The target is Mini-ribonuclease 3 from an unclassified Paenibacillus.

Target sequence: MTGHLDNGDGSEVVVSGVNPLALHHPPKKSGLVNPVVLAYMGDAVFELLVRQYLISLPNNKSHHLHKEATKMVSAKAQRELLERWLPHLTEEESDIVRRGRNTKSGAPPKNADPADYRKATALECLVGYLYFEGRLERLGELFHIALADRE

Starting minibinder: MSFDEQFDDFMDDFGSEYGLSPDTKEKLRDAAREFVEDYAGSSASFDDAFDAFARRVYDNLDEDDEEFNDAIWRFLRHFKVFLILWARRNNQ

Predicted starting complex, target first:
């Protein structure tokens, strides 16, 4: 079983380095990648998770798939999801979220809640980070929190 | 490929993905080109200059609904990434 490592003596097991879709890595360690670049990738990965979920549902109509996906990936939806993730994050994951929140990605829209876009960026930064780290099982665990809310 | 060619390709590819009107796409193209030209002669940090640019983009667009704002937010992210990667390939 390649790519599986036990961290030892009762510590939380970290499964690293196994992502068959990671054909091309950034030229830096994931933790050193610019948070906006991580969020760029995290945007695509989060959309993939949302779309996989939506096509698995019974009675889906193709006309509504785009609309439902757009709602689930909106900045507001991502901010709300991040808030529910926060108590479940490791210290490492919390550091990545903090970096994503603090990155200068531009001023928010003047009539929008500024926290929505900063937190949405932080969520996507963490998603991109976990993707490049090969922590796909962890991504699934966090995404499942979104699914529990939708019953 | 020149910066101008890559910039034009980026702008063409982006607009079709997010459903932005031709008028909005043209306004974004003009603002983005102006930013690049202004920043090339500037001593400001890239992050600070880009943040100011983003604020100007929102201030100059008339639409203000959630889907539109999200689309502009993603444009700004993708454009910043485009610039970061172009600079890395051509300055390093």
């Amino acid at each position: 079983m390649t790519g599986h490592l036990d961290n030892g003596d009762g510590s939380e097991v970290v499964v690293s380095g196994v992502n068959p879709l990671a054909l091309h890595h950034p030229p830096k360690k994931s933790g050193l990648v610019n948070p906006v670049v991580l969020a760029y990738m995290g945007d695509a990965v989060f959309e993939l998770l949302v779309r996989q979920y939506l096509i698995s549902l019974p009675n889906n109509k193709s006309h509504h798939l785009h609309k439902e996906a757009t709602k689930m990936v909106s900045a507001k939806a991502q901010r709300e999801l991040l808030e529910r993730w926060l108590p479940h994050l490791t210290e490492e994951e919390s550091d990545i979220v903090r970096r994503g929140r603090n990155t200068k990605s531009g001023a928010p829209p003047k009539n929008a809640d500024p926290a929505d876009y900063r937190k949405a960026t932080a969520l996507e930064c963490l998603v991109g980070y976990l993707y490049f780290e090969g922590r796909l099982e962890r991504l699934g665990e966090l995404f499942h929190i979104a699914l529990a809310d939708r019953e | 490929m020149s910066f101008d060619e890559q910039f034009d390709d980026f702008m063409d590819d982006f607009g079709s993905e997010y459903g932005l009107s031709p008028d909005t796409k043209e306004k974004l193209r003009d603002a983005a080109r102006e930013f690049v030209e202004d920043y090339a002669g500037s001593s400001a940090s890239f992050d600070d200059a880009f943040d100011a640019f983003a604020r100007r983009v929102y201030d100059n667009l008339d639409e203000d609904d959630e889907e539109f704002n999200d689309a502009i937010w993603r444009f700004l992210r993708h454009f910043k990434v485009f610039l970061i990667l172009w600079a890395r390939r051509n300055n390093q």

Nothing here was measured: all structures and effects on binding are computed predictions.

## Mutant 1

Asp70Glu+Arg77Ile scores far below the parent sequence, here the starting binder. Both positions are in the binder's helix 4. Asp70 hydrogen-bonds to target Tyr117 and the Ala75 backbone, while Arg77 lies against target Ala39 and Tyr40 and forms a salt bridge with Glu124. Isoleucine cannot make that bridge, and glutamate may overreach. The mutant cannot be placed reliably, so the cause is uncertain.

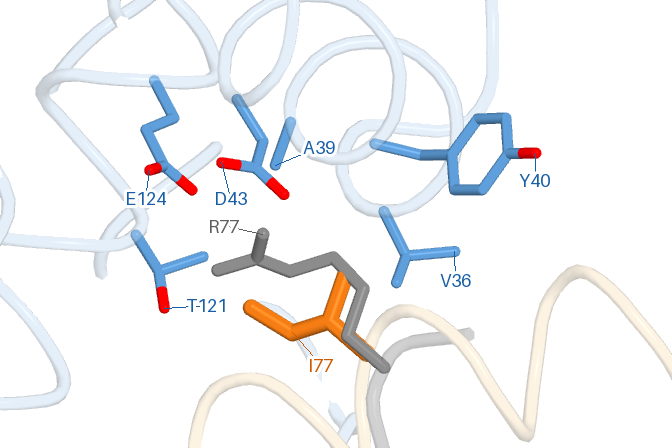
Arg77Ile near target Tyr40 and Glu124, with the old side chain gray, the new one orange and target residues blue. In every panel, a dashed line is a polar contact in that particular model; a bond that most other predictions lack is treated as absent in the text.

## Mutant 2

Predicted affinity decreases sharply with Arg74Gln+Arg77Phe, and no dependable binding mode emerges. Arg74 normally bridges target Asp43 and Glu124 and hydrogen-bonds to the Val73 backbone. Removing both arginines probably leaves this acidic patch without a partner.

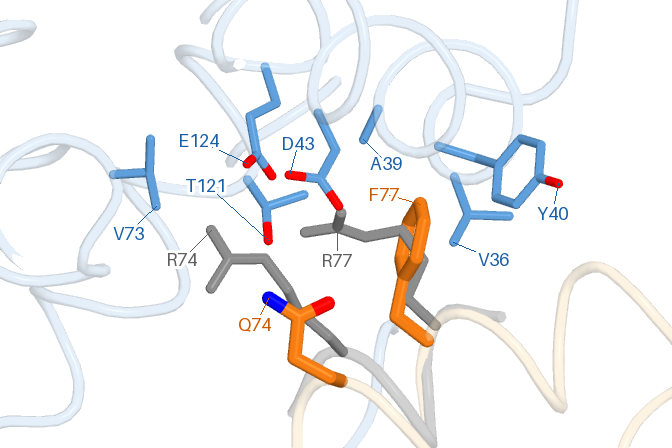
Arg74Gln+Arg77Phe overlaid on the parent's pose, near target Asp43 and Glu124.

## Mutant 3

Asp70Ile+His78Gln is strongly disfavored by the calculation. Isoleucine cannot reproduce Asp70's hydrogen bonds, and glutamine replaces a ring resting on target Tyr40. With the docking unresolved, either could be responsible.

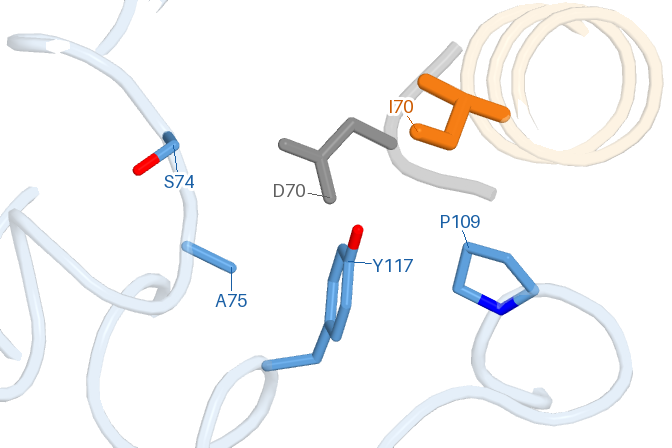
Asp70Ile near target Ala75 and Tyr117.

## Mutant 4

Asp64Ser+Arg77Trp is predicted to bind far more weakly and has no reliable placement. Asp64, in a binder loop, hydrogen-bonds to target Asn111 in the parent. Still, Arg77 is the likelier loss, since another hydrophobic replacement removes the charge facing target Glu124.

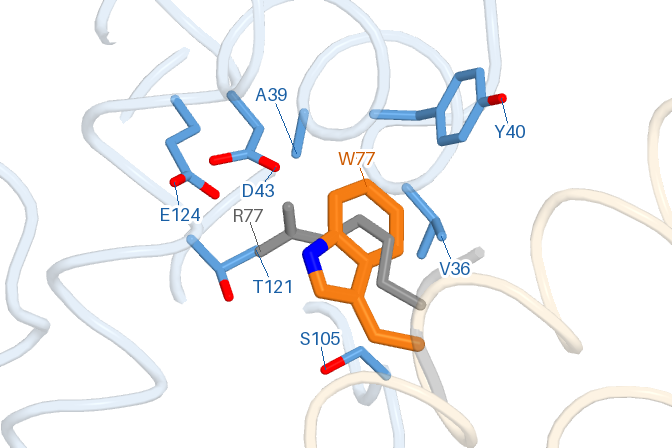
Arg77Trp near target Tyr40, Asp43 and Glu124.

## Mutant 5

Predicted affinity increases with Ala54Ser+His78Asn. In helix 3, Ala54 only contacts target Gly106, whereas serine also reaches Ala107 and hydrogen-bonds to its backbone. A small hydroxyl plausibly suits this exposed loop backbone. Asn78 keeps the contact with target Tyr40, and binder Asp59 gains a salt bridge to target Lys110. The credit cannot be divided, but both mutations enter the parent sequence.

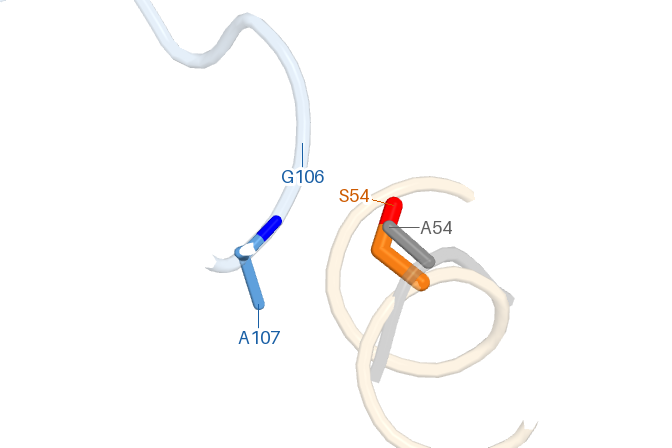
Ala54Ser beside target Gly106 and Ala107.

## Mutant 6

Val81Leu+Ile84Gly is predicted to be neutral, so the parent stays. Leucine meets the same target residues as valine: Val36, Val37 and Tyr40. Glycine gives up Ile84's marginal contacts. Neither change adds a partner, and hydrogen bonds gained and lost elsewhere may balance out.

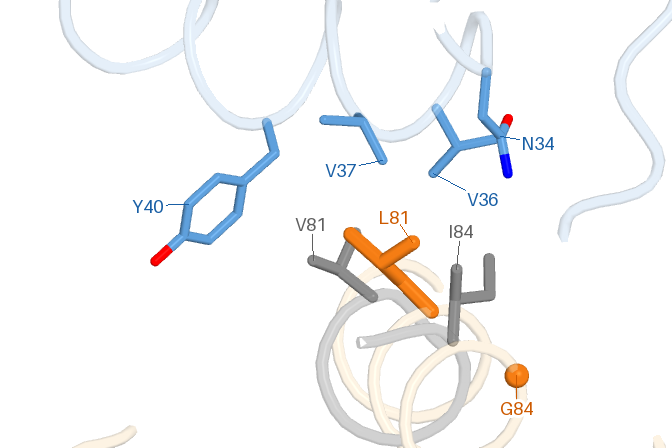
Val81Leu+Ile84Gly near target Asn34, Val36, Val37 and Tyr40.

## Mutant 7

Asp51Glu+Ile84Val scores below the parent sequence. Asp51, in helix 3, contacts target Lys104 and hydrogen-bonds to the Gly106 backbone; the longer glutamate rests against Ala107 instead. Val84 only grazes target Asn34 and Val37, missing Val36. Either change could contribute.

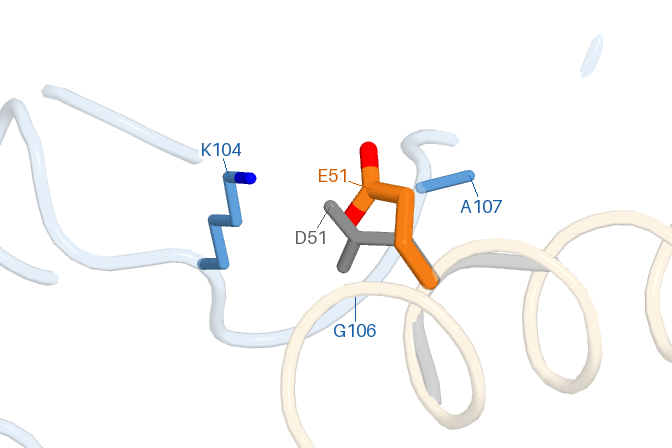
Asp51Glu near target Lys104, Gly106 and Ala107.

## Mutant 8

Asp47Glu+Glu67Asp is predicted to be deleterious, although both charges are preserved. Binder Asp47 sits against target Lys104, which glutamate only brushes, and Ser54 loses its hydrogen bond to target Ala107. Position 67 stays marginal to target Thr70, so a looser fit along helix 3 seems the better explanation.

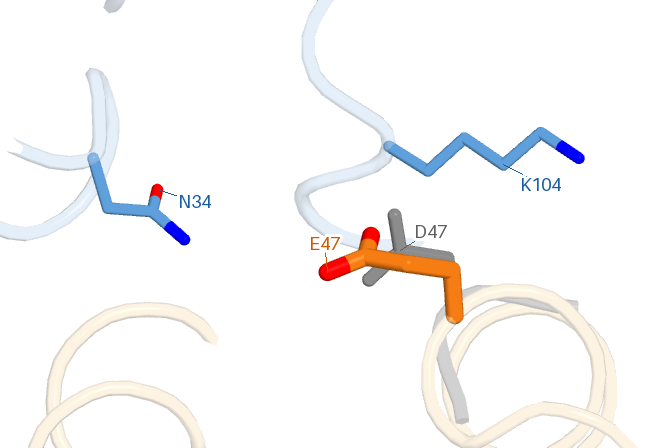
Asp47Glu near target Asn34 and Lys104.

## Mutant 9

The calculation disfavors Asp48Gln+Arg55Trp. Tryptophan keeps Arg55's contact with target Ala107 and adds Lys110, but neutral Gln48 forfeits the salt bridge to target Lys104. Asp51 also loses hold of target Gly106. The extra aromatic surface apparently does not make up for these polar losses.

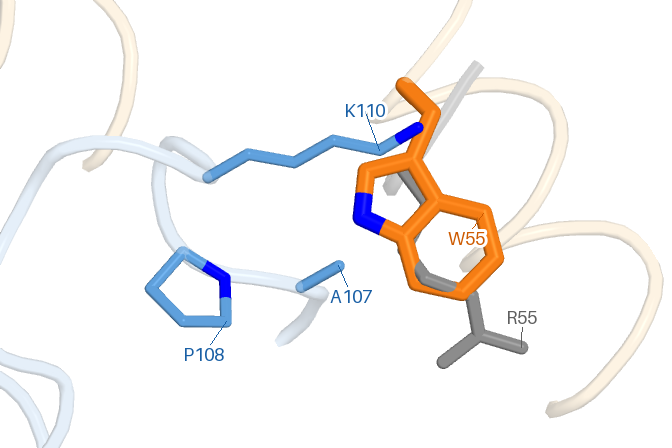
Arg55Trp near target Ala107, Pro108 and Lys110.

## Mutant 10

Predicted affinity decreases greatly with Ser54Thr+Ile84Tyr. Threonine retains the hydrogen bond to target Ala107 but fits less closely against it, while tyrosine makes fuller contact with target Asn34 and Val37. The bridge from Asp59 to target Lys110 disappears. Added bulk may shift the binder, though the contacts do not explain so large a drop.

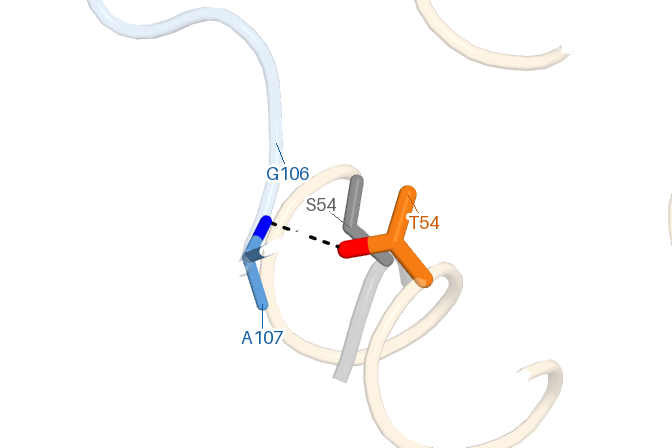
Ser54Thr beside target Gly106 and Ala107.

## Mutant 11

Glu66Asp+Asn78Arg scores about level with the parent sequence and is not kept. Position 66, in helix 4, is peripheral with either acid, and Arg78 only skims target Tyr40, where asparagine sat snugly. Arg77 trades contacts with target Tyr40 and Asp43 for Ser105 and a hydrogen bond to Thr121, perhaps an even exchange.

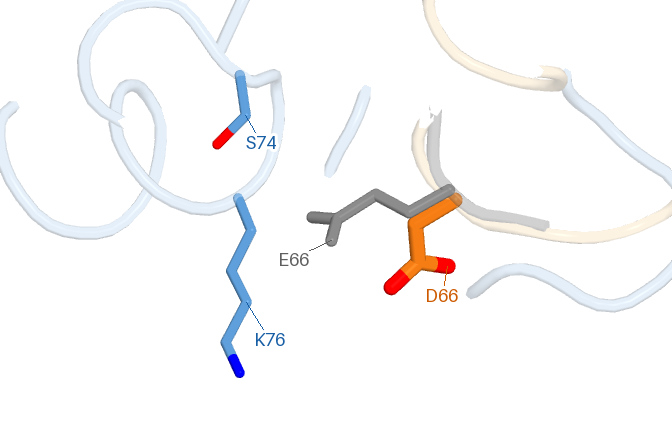
Glu66Asp near target Ser74 and Lys76.

## Mutant 12

Asp51Glu+Val81Ala is predicted to bind more tightly and becomes the parent sequence. Glu51 exchanges the backbone hydrogen bond at target Gly106 for one at Ala107. Alanine still contacts target Val36, Val37 and Tyr40, and Arg77 shifts toward target Ala39, Ser105 and Thr121.

Asp51Glu also appeared in the lower-scoring mutant 7, so its partner mutation seems to matter. Alanine may let helix 4 settle more comfortably, but it is never tested alone.

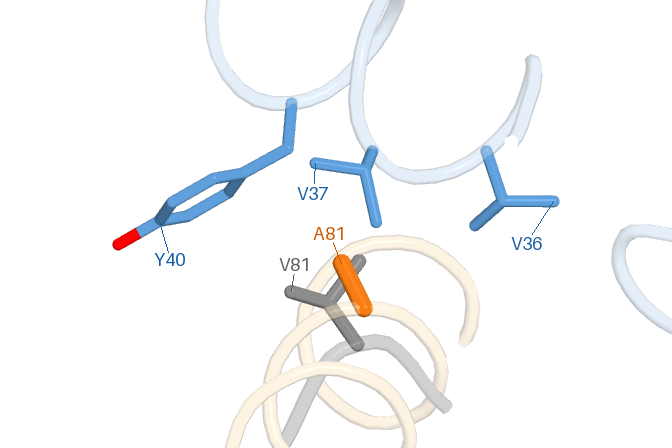
Val81Ala facing target Val36, Val37 and Tyr40.

## Mutant 13

Arg77Leu+Asn78Val is predicted to be highly deleterious, leaving the complex poorly defined. In this parent, Arg77 bonds to target Thr121 and Glu124, and Asn78 hydrogen-bonds to target Asp43. Hydrocarbon side chains can do neither, which suggests that this stretch needs polar partners.

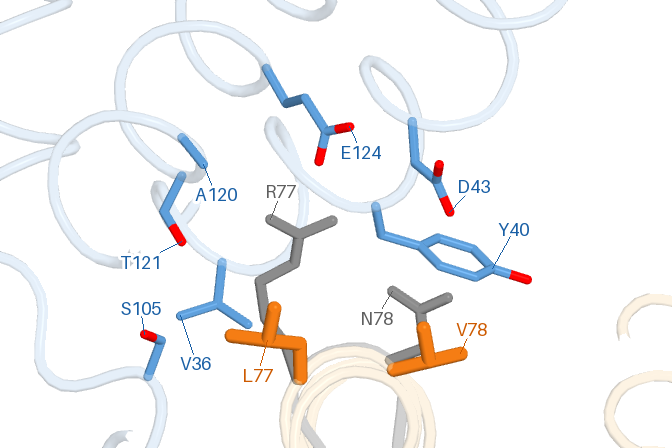
Arg77Leu+Asn78Val overlaid on the parent's pose, near target Asp43, Thr121 and Glu124.

## Mutant 14

Asp48Tyr+Leu85Tyr scores far below the parent sequence, with no trustworthy docking. Asp48 is now only loosely associated with target Lys104, whereas Leu85, in helix 4, nestles against target Val37 and Tyr40. A larger, more polar ring may fit that hydrophobic spot poorly.

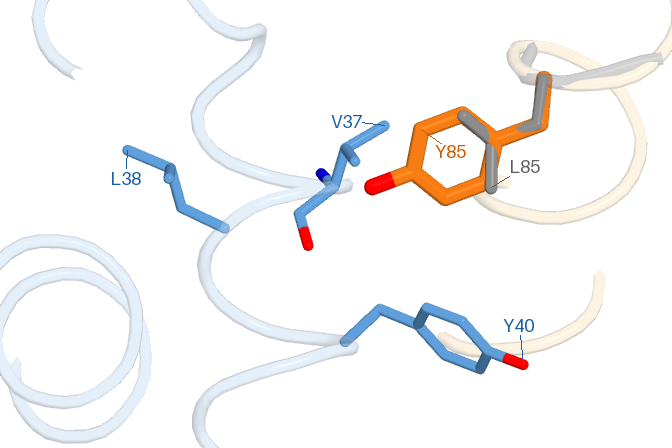
Leu85Tyr overlaid on the parent's pose, near target Val37, Leu38 and Tyr40.

## Mutant 15

With Asn78Asp+Leu85Val, predicted affinity decreases steeply and the binder's placement is again uncertain. Aspartate would put a negative charge beside target Asp43, where asparagine made a hydrogen bond. Valine may also be too short to replace leucine against target Val37 and Tyr40.

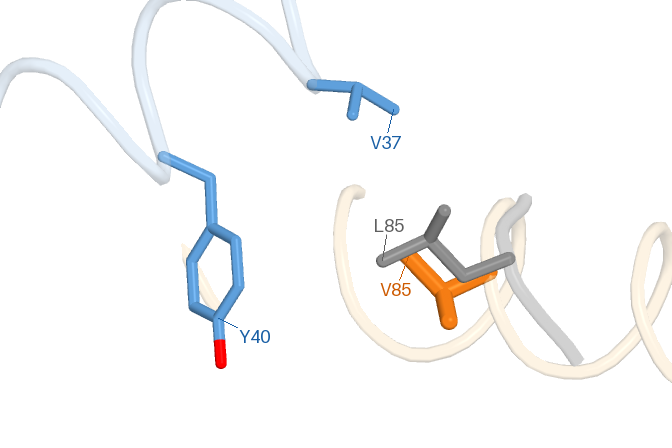
Leu85Val overlaid on the parent's pose, near target Val37 and Tyr40.

## Mutant 16

Glu17Arg+Asp62Gln is favored by the calculation and is kept. Both are binder loop positions that previously had no lasting target contact. Arg17 forms a salt bridge with target Asp43, turning a like charge into a complementary one. Gln62 lies against target Pro109 and Lys110 and hydrogen-bonds to the latter's backbone. Either or both may drive the gain.

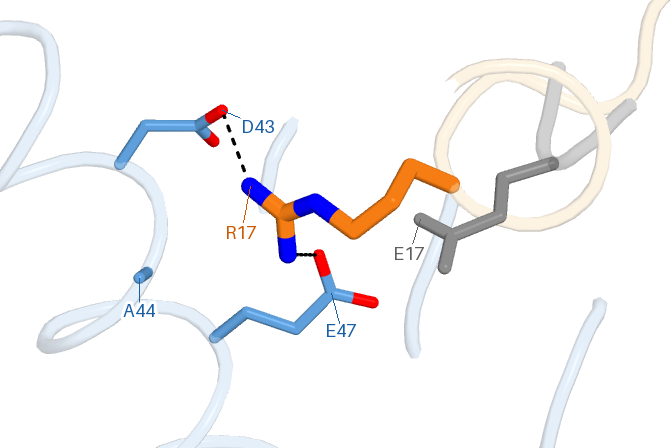
Glu17Arg near target Asp43, Ala44 and Glu47.

## The resulting design

The best design carries Glu17Arg+Asp51Glu+Ala54Ser+Asp62Gln+His78Asn+Val81Ala. It scores far above the starting binder, with a confidently modelled interface.

Final sequence: MSFDEQFDDFMDDFGSRYGLSPDTKEKLRDAAREFVEDYAGSSASFDDAFEAFSRRVYDNLQEDDEEFNDAIWRFLRNFKAFLILWARRNNQ

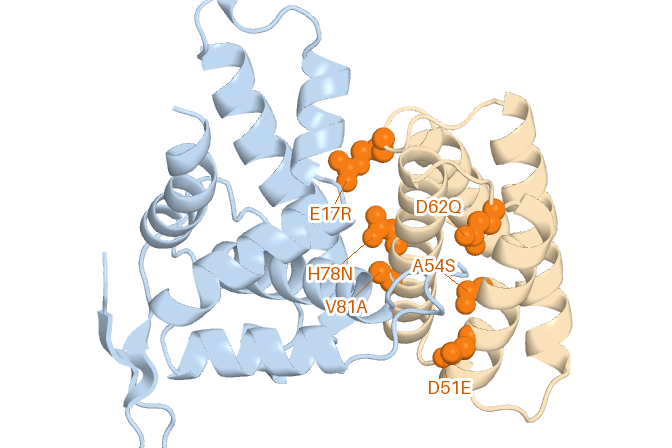
The final complex, with the target pale blue, the binder pale orange and mutated side chains as orange spheres.

## What the predictions favor

Opposite target Asp43 and Glu124, the predictions favor positive and hydrogen-bonding side chains: binder Arg74, Arg77, Arg17 and Asn78. Nearby, binder Asp70 bonds to target Ala75 and Tyr117, and Trp73 rests against target Pro109, Tyr117 and Ala120. Every mutant that replaces Asp70 or Arg77 scores far lower, although each carries a second mutation.

Along the target loop from Lys104 to Lys110, the preferred designs pair backbone hydrogen bonds, from binder Ser54, Tyr58, Gln62 and Lys80, with acids near the target's lysines, notably Asp47 and Asp59. Length appears to matter here as well as charge.

Against target Val36, Val37 and Tyr40, the predictions favor aliphatic residues: binder Ala81, Ile84 and Leu85. They argue against tyrosine at 84 or 85, shortening Leu85, an acid at 78 and, most consistently, a hydrophobic residue in place of Arg77.